User: How can a minibinder grip a mostly helical surface where methionine, proline and alanines lie among acidic side chains and an arginine? It must cover nonpolar atoms while accommodating the charges around them. The target is antibiotic biosynthesis monooxygenase from Paracoccaceae.

Target sequence: MAHVMITHSVADFGTWQQAFVDALPMRQEAGEKSAQIFRDAGDPNTITGLFEWDSADRAKEYVTSARLRTAMEGAGVTSQPQVTFLDGA

Starting binder: GILKKLLKKAKKEFYKLLKRNPKLAKYLNKKDIEEIFKEGEENFKEAIRKSKLPISPKNFKKLFRLLFMDIVQVAKALSYKKKMAAKAAAKAQ

The two are predicted to dock like this:
Amino acid sequence: MAHVMITHSVADFGTWQQAFVDALPMRQEAGEKSAQIFRDAGDPNTITGLFEWDSADRAKEYVTSARLRTAMEGAGVTSQPQVTFLDGA
Amino acid sequence: GILKKLLKKAKKEFYKLLKRNPKLAKYLNKKDIEEIFKEGEENFKEAIRKSKLPISPKNFKKLFRLLFMDIVQVAKALSYKKKMAAKAAAKAQ
Repeated sequence: MAHVMITHSVADFGTWQQAFVDALPMRQEAGEKSAQIFRDAGDPNTITGLFEWDSADRAKEYVTSARLRTAMEGAGVTSQPQVTFLDGA
Repeated sequence: GILKKLLKKAKKEFYKLLKRNPKLAKYLNKKDIEEIFKEGEENFKEAIRKSKLPISPKNFKKLFRLLFMDIVQVAKALSYKKKMAAKAAAKAQ
């Protein structure tokens, strides 16, 4: 089990949220186990997600994939995602 | 083979989706749709190469669902891009 934290800005939260929900089957097939989504308290269009993955390797493959890049483009992500890989405590 | 059958079915279902979703179809011309199919297939192939999911008749339904989703995601990305370009052009007038 590995954790990944991803932060990026979005043009419109509603649009992004729908796209995020729509992509769940793709993330599950790739190895995602759970997701928690937070809106930055100072800027509600900055989104941080905390994700649990089967393994760090599967998570790394997904976060560098064309599939995720395509999904983010369609979701209206407006910044370069900041990705942090976290080991379990 | 199986990939050709998957692609044929996914393309047919995508045209049905465009008929049901005029907001998605609004920004997509014929050339865009050809690009969507090409990129969707490429994204799908990358993903299944890394997956434990073989391309076989046994997995046809699951493979179709994933391929169709890849195609739809490319369509949404391109439609969004075209929408933003149209908004920028209108503002510049």

Model: Each design mutates the binder and is compared with the baseline, the best design so far. All structures and changes in binding are computed, with no measurement to confirm them.

User: What happens with valine in place of Glu39 and alanine in place of both Ser51 and Gln73?

Model: Predicted affinity decreases. Gln73, on the binder's fourth helix, rests against target Met26, which alanine hardly reaches. Binder Asp70 also loses Met26, and the faint contacts at positions 39 and 51 fade. Poorer coverage of the methionine may matter, but the mutations' effects cannot be separated.

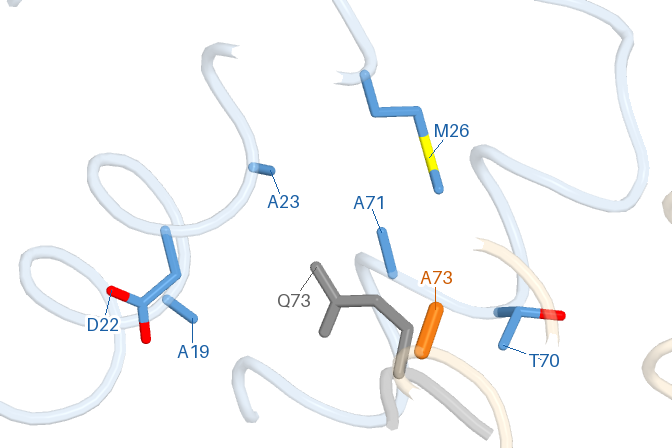
Alanine in place of Gln73 near target Met26 and Thr70, with the old side chain gray, the new one orange and target residues blue. Dashes in these pictures mark polar contacts in a single prediction; a bond that most other predictions lack is treated as absent in the text.

User: What about lysine in place of Glu46?

Model: This is predicted to weaken binding. Glu46, on the binder's third helix, hydrogen bonds to the backbone of target Ala66, while lysine finds no lasting partner. Lysine cannot accept a hydrogen bond, a loss that seems to outweigh new packing elsewhere.

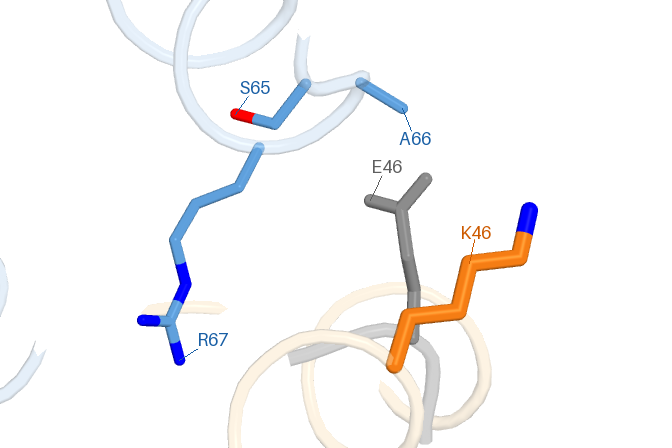
Lysine in place of Glu46, beside target Ser65, Ala66 and Arg67.

User: And asparagine in place of Lys62?

Model: Predicted affinity is essentially unchanged, so the baseline stays. Lys62, on the binder's fourth helix, forms a salt bridge with target Glu29, which asparagine only brushes. That bridge apparently adds little.

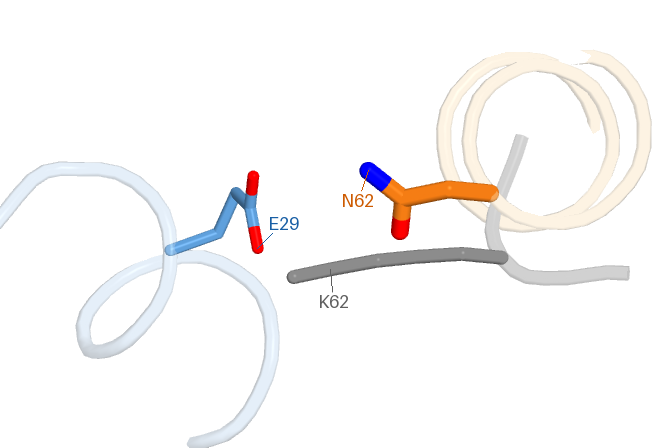
Asparagine in place of Lys62, near target Glu29.

User: How does valine in place of Asn43 fare?

Model: It is expected to be a much weaker binder. Asn43, on the binder's third helix, lies against target Ala66 and hydrogen bonds to target Thr70. Valine meets target Arg67 instead, and its side chain cannot hydrogen bond, which probably explains part of the loss.

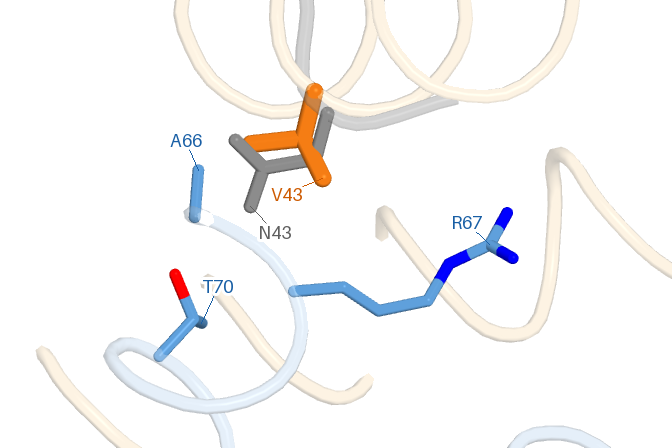
Valine in place of Asn43, with target Ala66, Arg67 and Thr70.

User: What does phenylalanine in place of Tyr80 do?

Model: It is predicted to weaken binding. Either ring, late in the fourth helix, sits against Gly76 in a target loop, but the salt bridge from binder Lys76 to target Asp22 disappears. The contacts do not show why removing a hydroxyl has that effect.

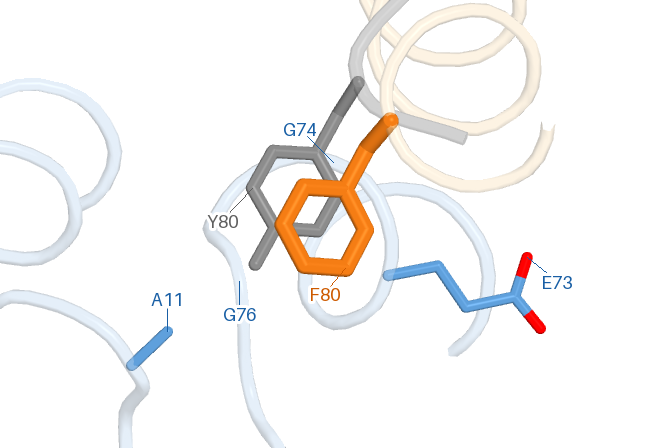
Phenylalanine in place of Tyr80, near target Ala11 and Gly76.

User: Suppose there is valine in place of Lys45 and arginine in place of both Lys76 and Lys81?

Model: Predicted affinity increases, and all three mutations enter the baseline. Binder Arg76 keeps the bridge to target Asp22, while binder Arg81 forms one with target Glu73, where lysine had no stable contact. Position 45 stays off the interface. Elsewhere, the binder gains packing against target Arg67 and Ala71 and loses some against Met26 and Gly76. Arginine's reach and broad charged group plausibly help, though no mutation can be credited alone.

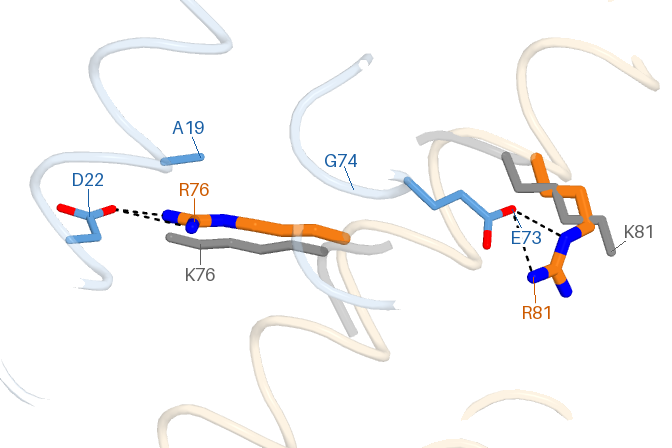
Arginine in place of Lys76 and Lys81, with target Asp22 and Glu73.

User: What about leucine in place of Glu46, glutamate in place of Arg76 and tryptophan in place of Tyr80?

Model: Predicted affinity decreases sharply, and the binder cannot be placed reliably. In the baseline, binder Glu46 and Tyr80 only graze the target, whereas Arg76 pairs with target Asp22. Setting acid against acid is a likely cause, though the other mutations may contribute.

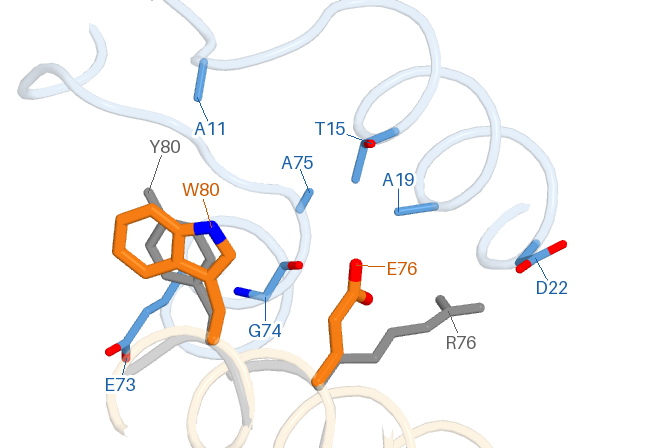
Glutamate in place of Arg76 and tryptophan in place of Tyr80, overlaid on the baseline pose near target Ala11, Asp22 and Glu73.

User: And alanine in place of both Met69 and Gln73, with lysine in place of Arg81?

Model: This is expected to be a far weaker binder. Binder Ala69 still meets target Met26, but Ala73 only skims target Met26 and Ala71, and Lys81 drops the bridge to target Glu73. Binder Asn43 and Val74 also let go of target Thr70. The damage may be spread across these losses.

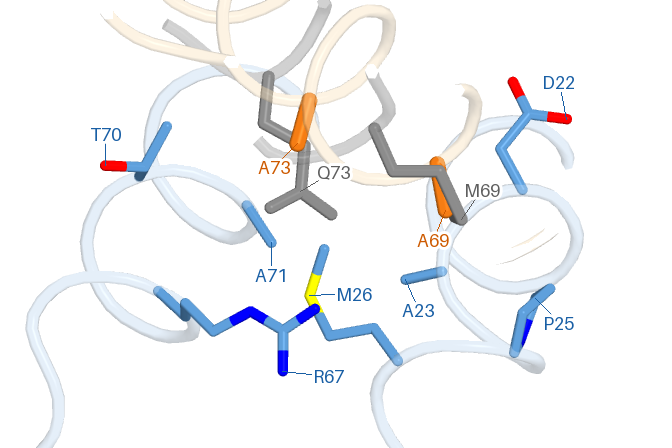
Alanine in place of Met69 and Gln73, near target Pro25, Met26 and Ala71.

User: What follows from phenylalanine in place of Arg81?

Model: The mutation is predicted to weaken binding greatly, leaving no trustworthy bound structure. An uncharged ring cannot reproduce the salt bridge to target Glu73 and probably suits that acidic neighbor poorly.

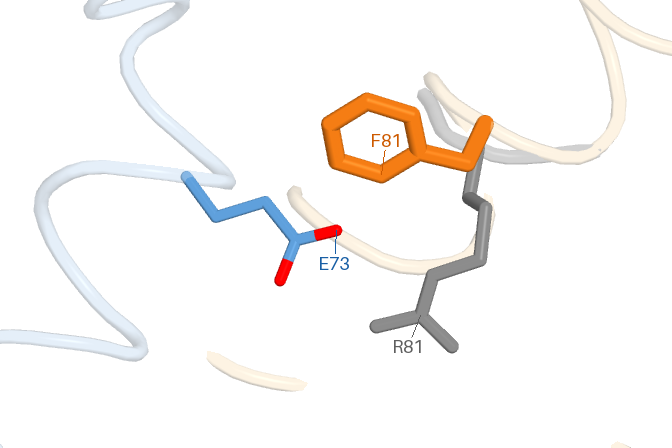
Phenylalanine in place of Arg81, overlaid on the baseline pose beside target Glu73.

User: How about alanine in place of Leu66?

Model: Predicted affinity decreases steeply. Leucine, on the fourth helix, nestles against target Met26 and Glu29, while alanine makes only glancing contact with target Arg67. The methyl group seems too small to fill this space.

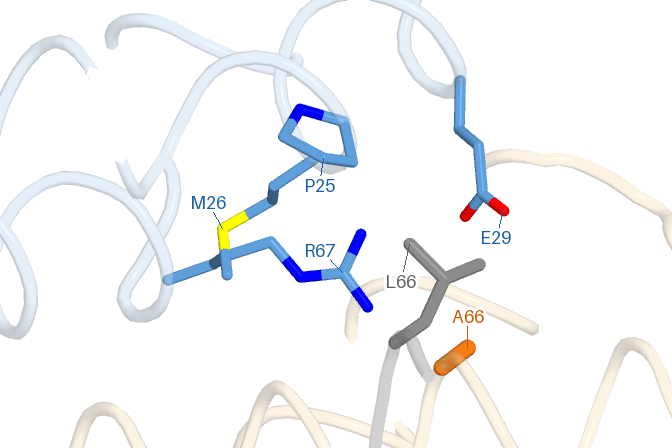
Alanine in place of Leu66, among target Met26, Glu29 and Arg67.

User: And glutamine in place of Asp70?

Model: A much weaker binder is expected, with its placement uncertain. Asp70, on the binder's fourth helix, forms a salt bridge with target Arg67. Glutamine is longer and neutral, which suggests that polarity alone is insufficient here.

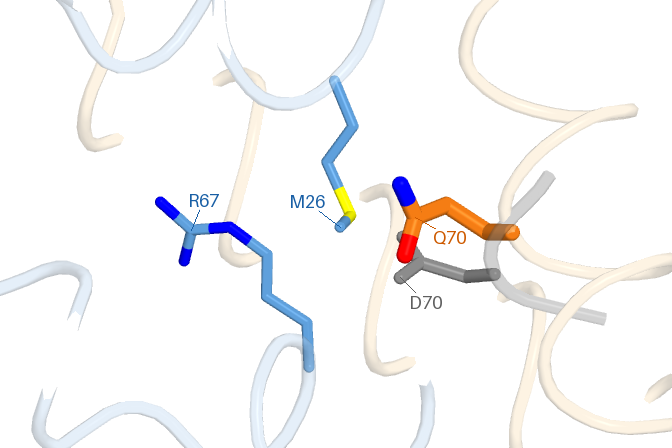
Glutamine in place of Asp70, near target Met26 and Arg67.

User: What happens with leucine in place of Asn43, alanine in place of Val74 and lysine in place of Arg81?

Model: Together they are predicted to weaken binding substantially. Leucine touches target Ala66 and Thr70 but lacks asparagine's hydrogen bond, alanine scarcely reaches that threonine, and lysine loses the bridge to target Glu73. This design alone cannot show which loss matters.

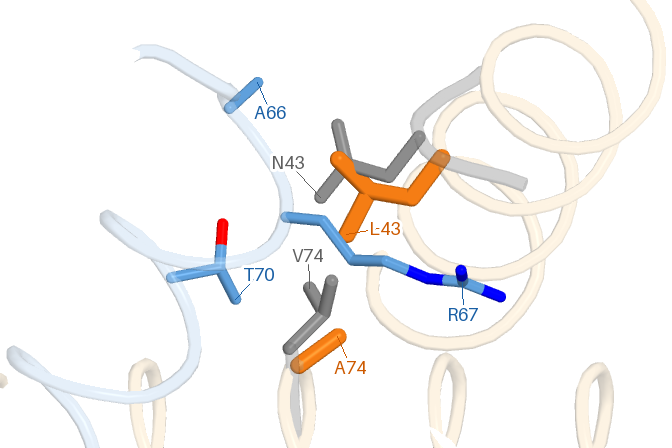
Leucine in place of Asn43 and alanine in place of Val74, with target Ala66 and Thr70.

User: What about lysine in place of Leu66?

Model: Predicted affinity decreases greatly, and no dependable arrangement emerges. Although target Glu29 offers an opposite charge, leucine also covers target Met26, and target Arg67 is close. Together with the alanine result, this suggests a need for nonpolar bulk.

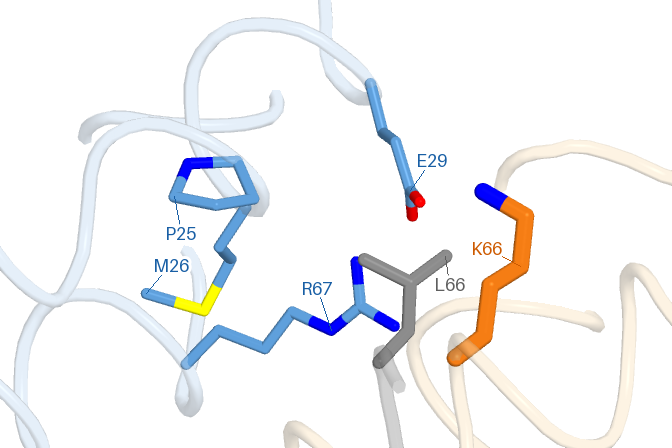
Lysine in place of Leu66, among target Met26, Glu29 and Arg67.

User: And aspartate in place of Arg81?

Model: This is expected to be a far weaker binder, with no clear position on the target. Arginine's attraction to target Glu73 presumably gives way to repulsion.

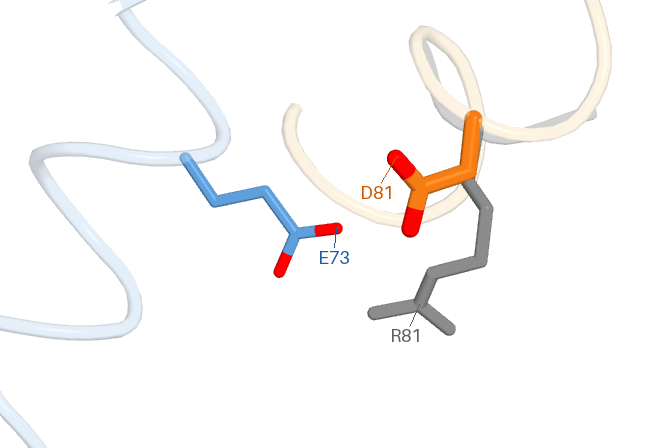
Aspartate in place of Arg81, overlaid on the baseline pose beside target Glu73.

User: How does tyrosine in place of Asp70 fare?

Model: It is predicted to weaken binding severely, and the complex cannot be modelled with confidence. Like glutamine, tyrosine lacks the charge that pairs with target Arg67, the simplest explanation for both results. Its ring may also crowd the site.

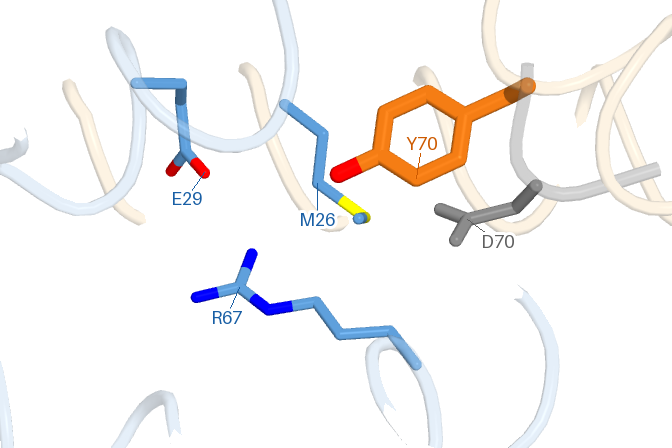
Tyrosine in place of Asp70, near target Met26, Glu29 and Arg67.

User: What does alanine in place of Val74 do by itself?

Model: It is predicted to strengthen binding and joins the baseline. This fourth-helix position gives up most of its contact with target Thr70, which now hydrogen bonds to binder Glu39. Binder Tyr80 and Arg81 also settle against target Gly76 and Glu73, respectively. The smaller side chain may allow a closer fit. The earlier loss with this alanine therefore points to its companion mutations at positions 43 and 81.

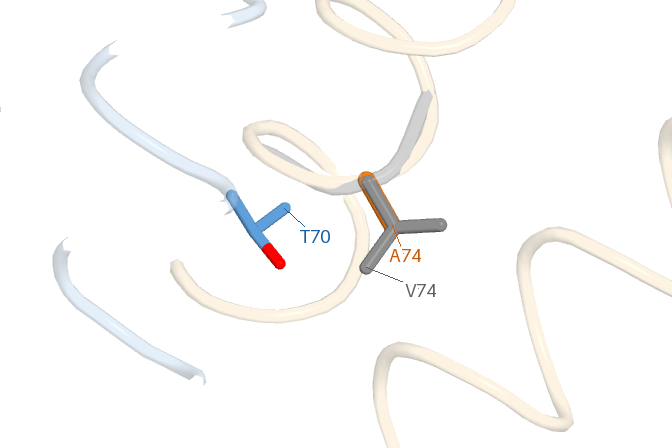
Alanine in place of Val74, beside target Thr70.

User: Which design is best overall?

Model: That last one, which is expected to be a much stronger binder than the start and has a confidently modelled interface. It carries valine in place of Lys45, alanine in place of Val74, and arginine in place of Lys76 and Lys81.

Final binder: GILKKLLKKAKKEFYKLLKRNPKLAKYLNKKDIEEIFKEGEENFVEAIRKSKLPISPKNFKKLFRLLFMDIVQAARALSYRKKMAAKAAAKAQ

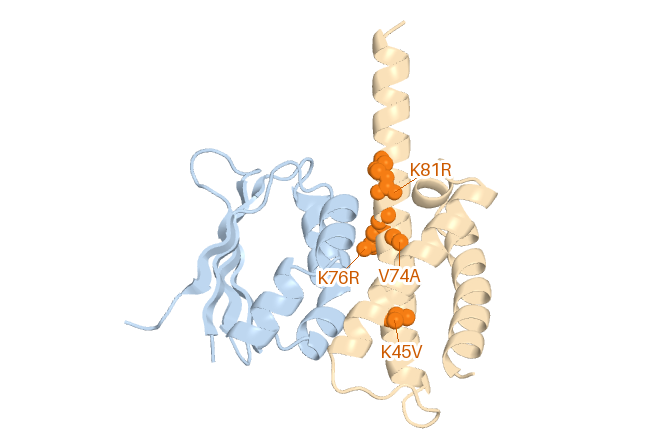
The final complex, with the target pale blue, the binder pale orange and side chains that differ from the start as orange spheres.

User: So what does this target want from a binder?

Model: The predictions favor matched charges along the binder's fourth helix: Asp70 facing target Arg67, Arg76 facing target Asp22, and Arg81 facing target Glu73. The bridge from binder Lys62 appears dispensable.

They also favor covering the region around target Met26 with the binder's nonpolar Leu66, probably helped by its Met69 and Gln73, which change only in combinations. Near target Thr70, they favor hydrogen bonding from binder Asn43 and perhaps Glu39, with a small alanine at position 74. In the starting binder, glutamate is preferred to lysine at 46, and tyrosine to phenylalanine at 80.

The changes to avoid in the binder are neutral residues at 70, alanine or lysine at 66, nonpolar residues at 43, an acid or phenylalanine at 81, and probably an acid at 76.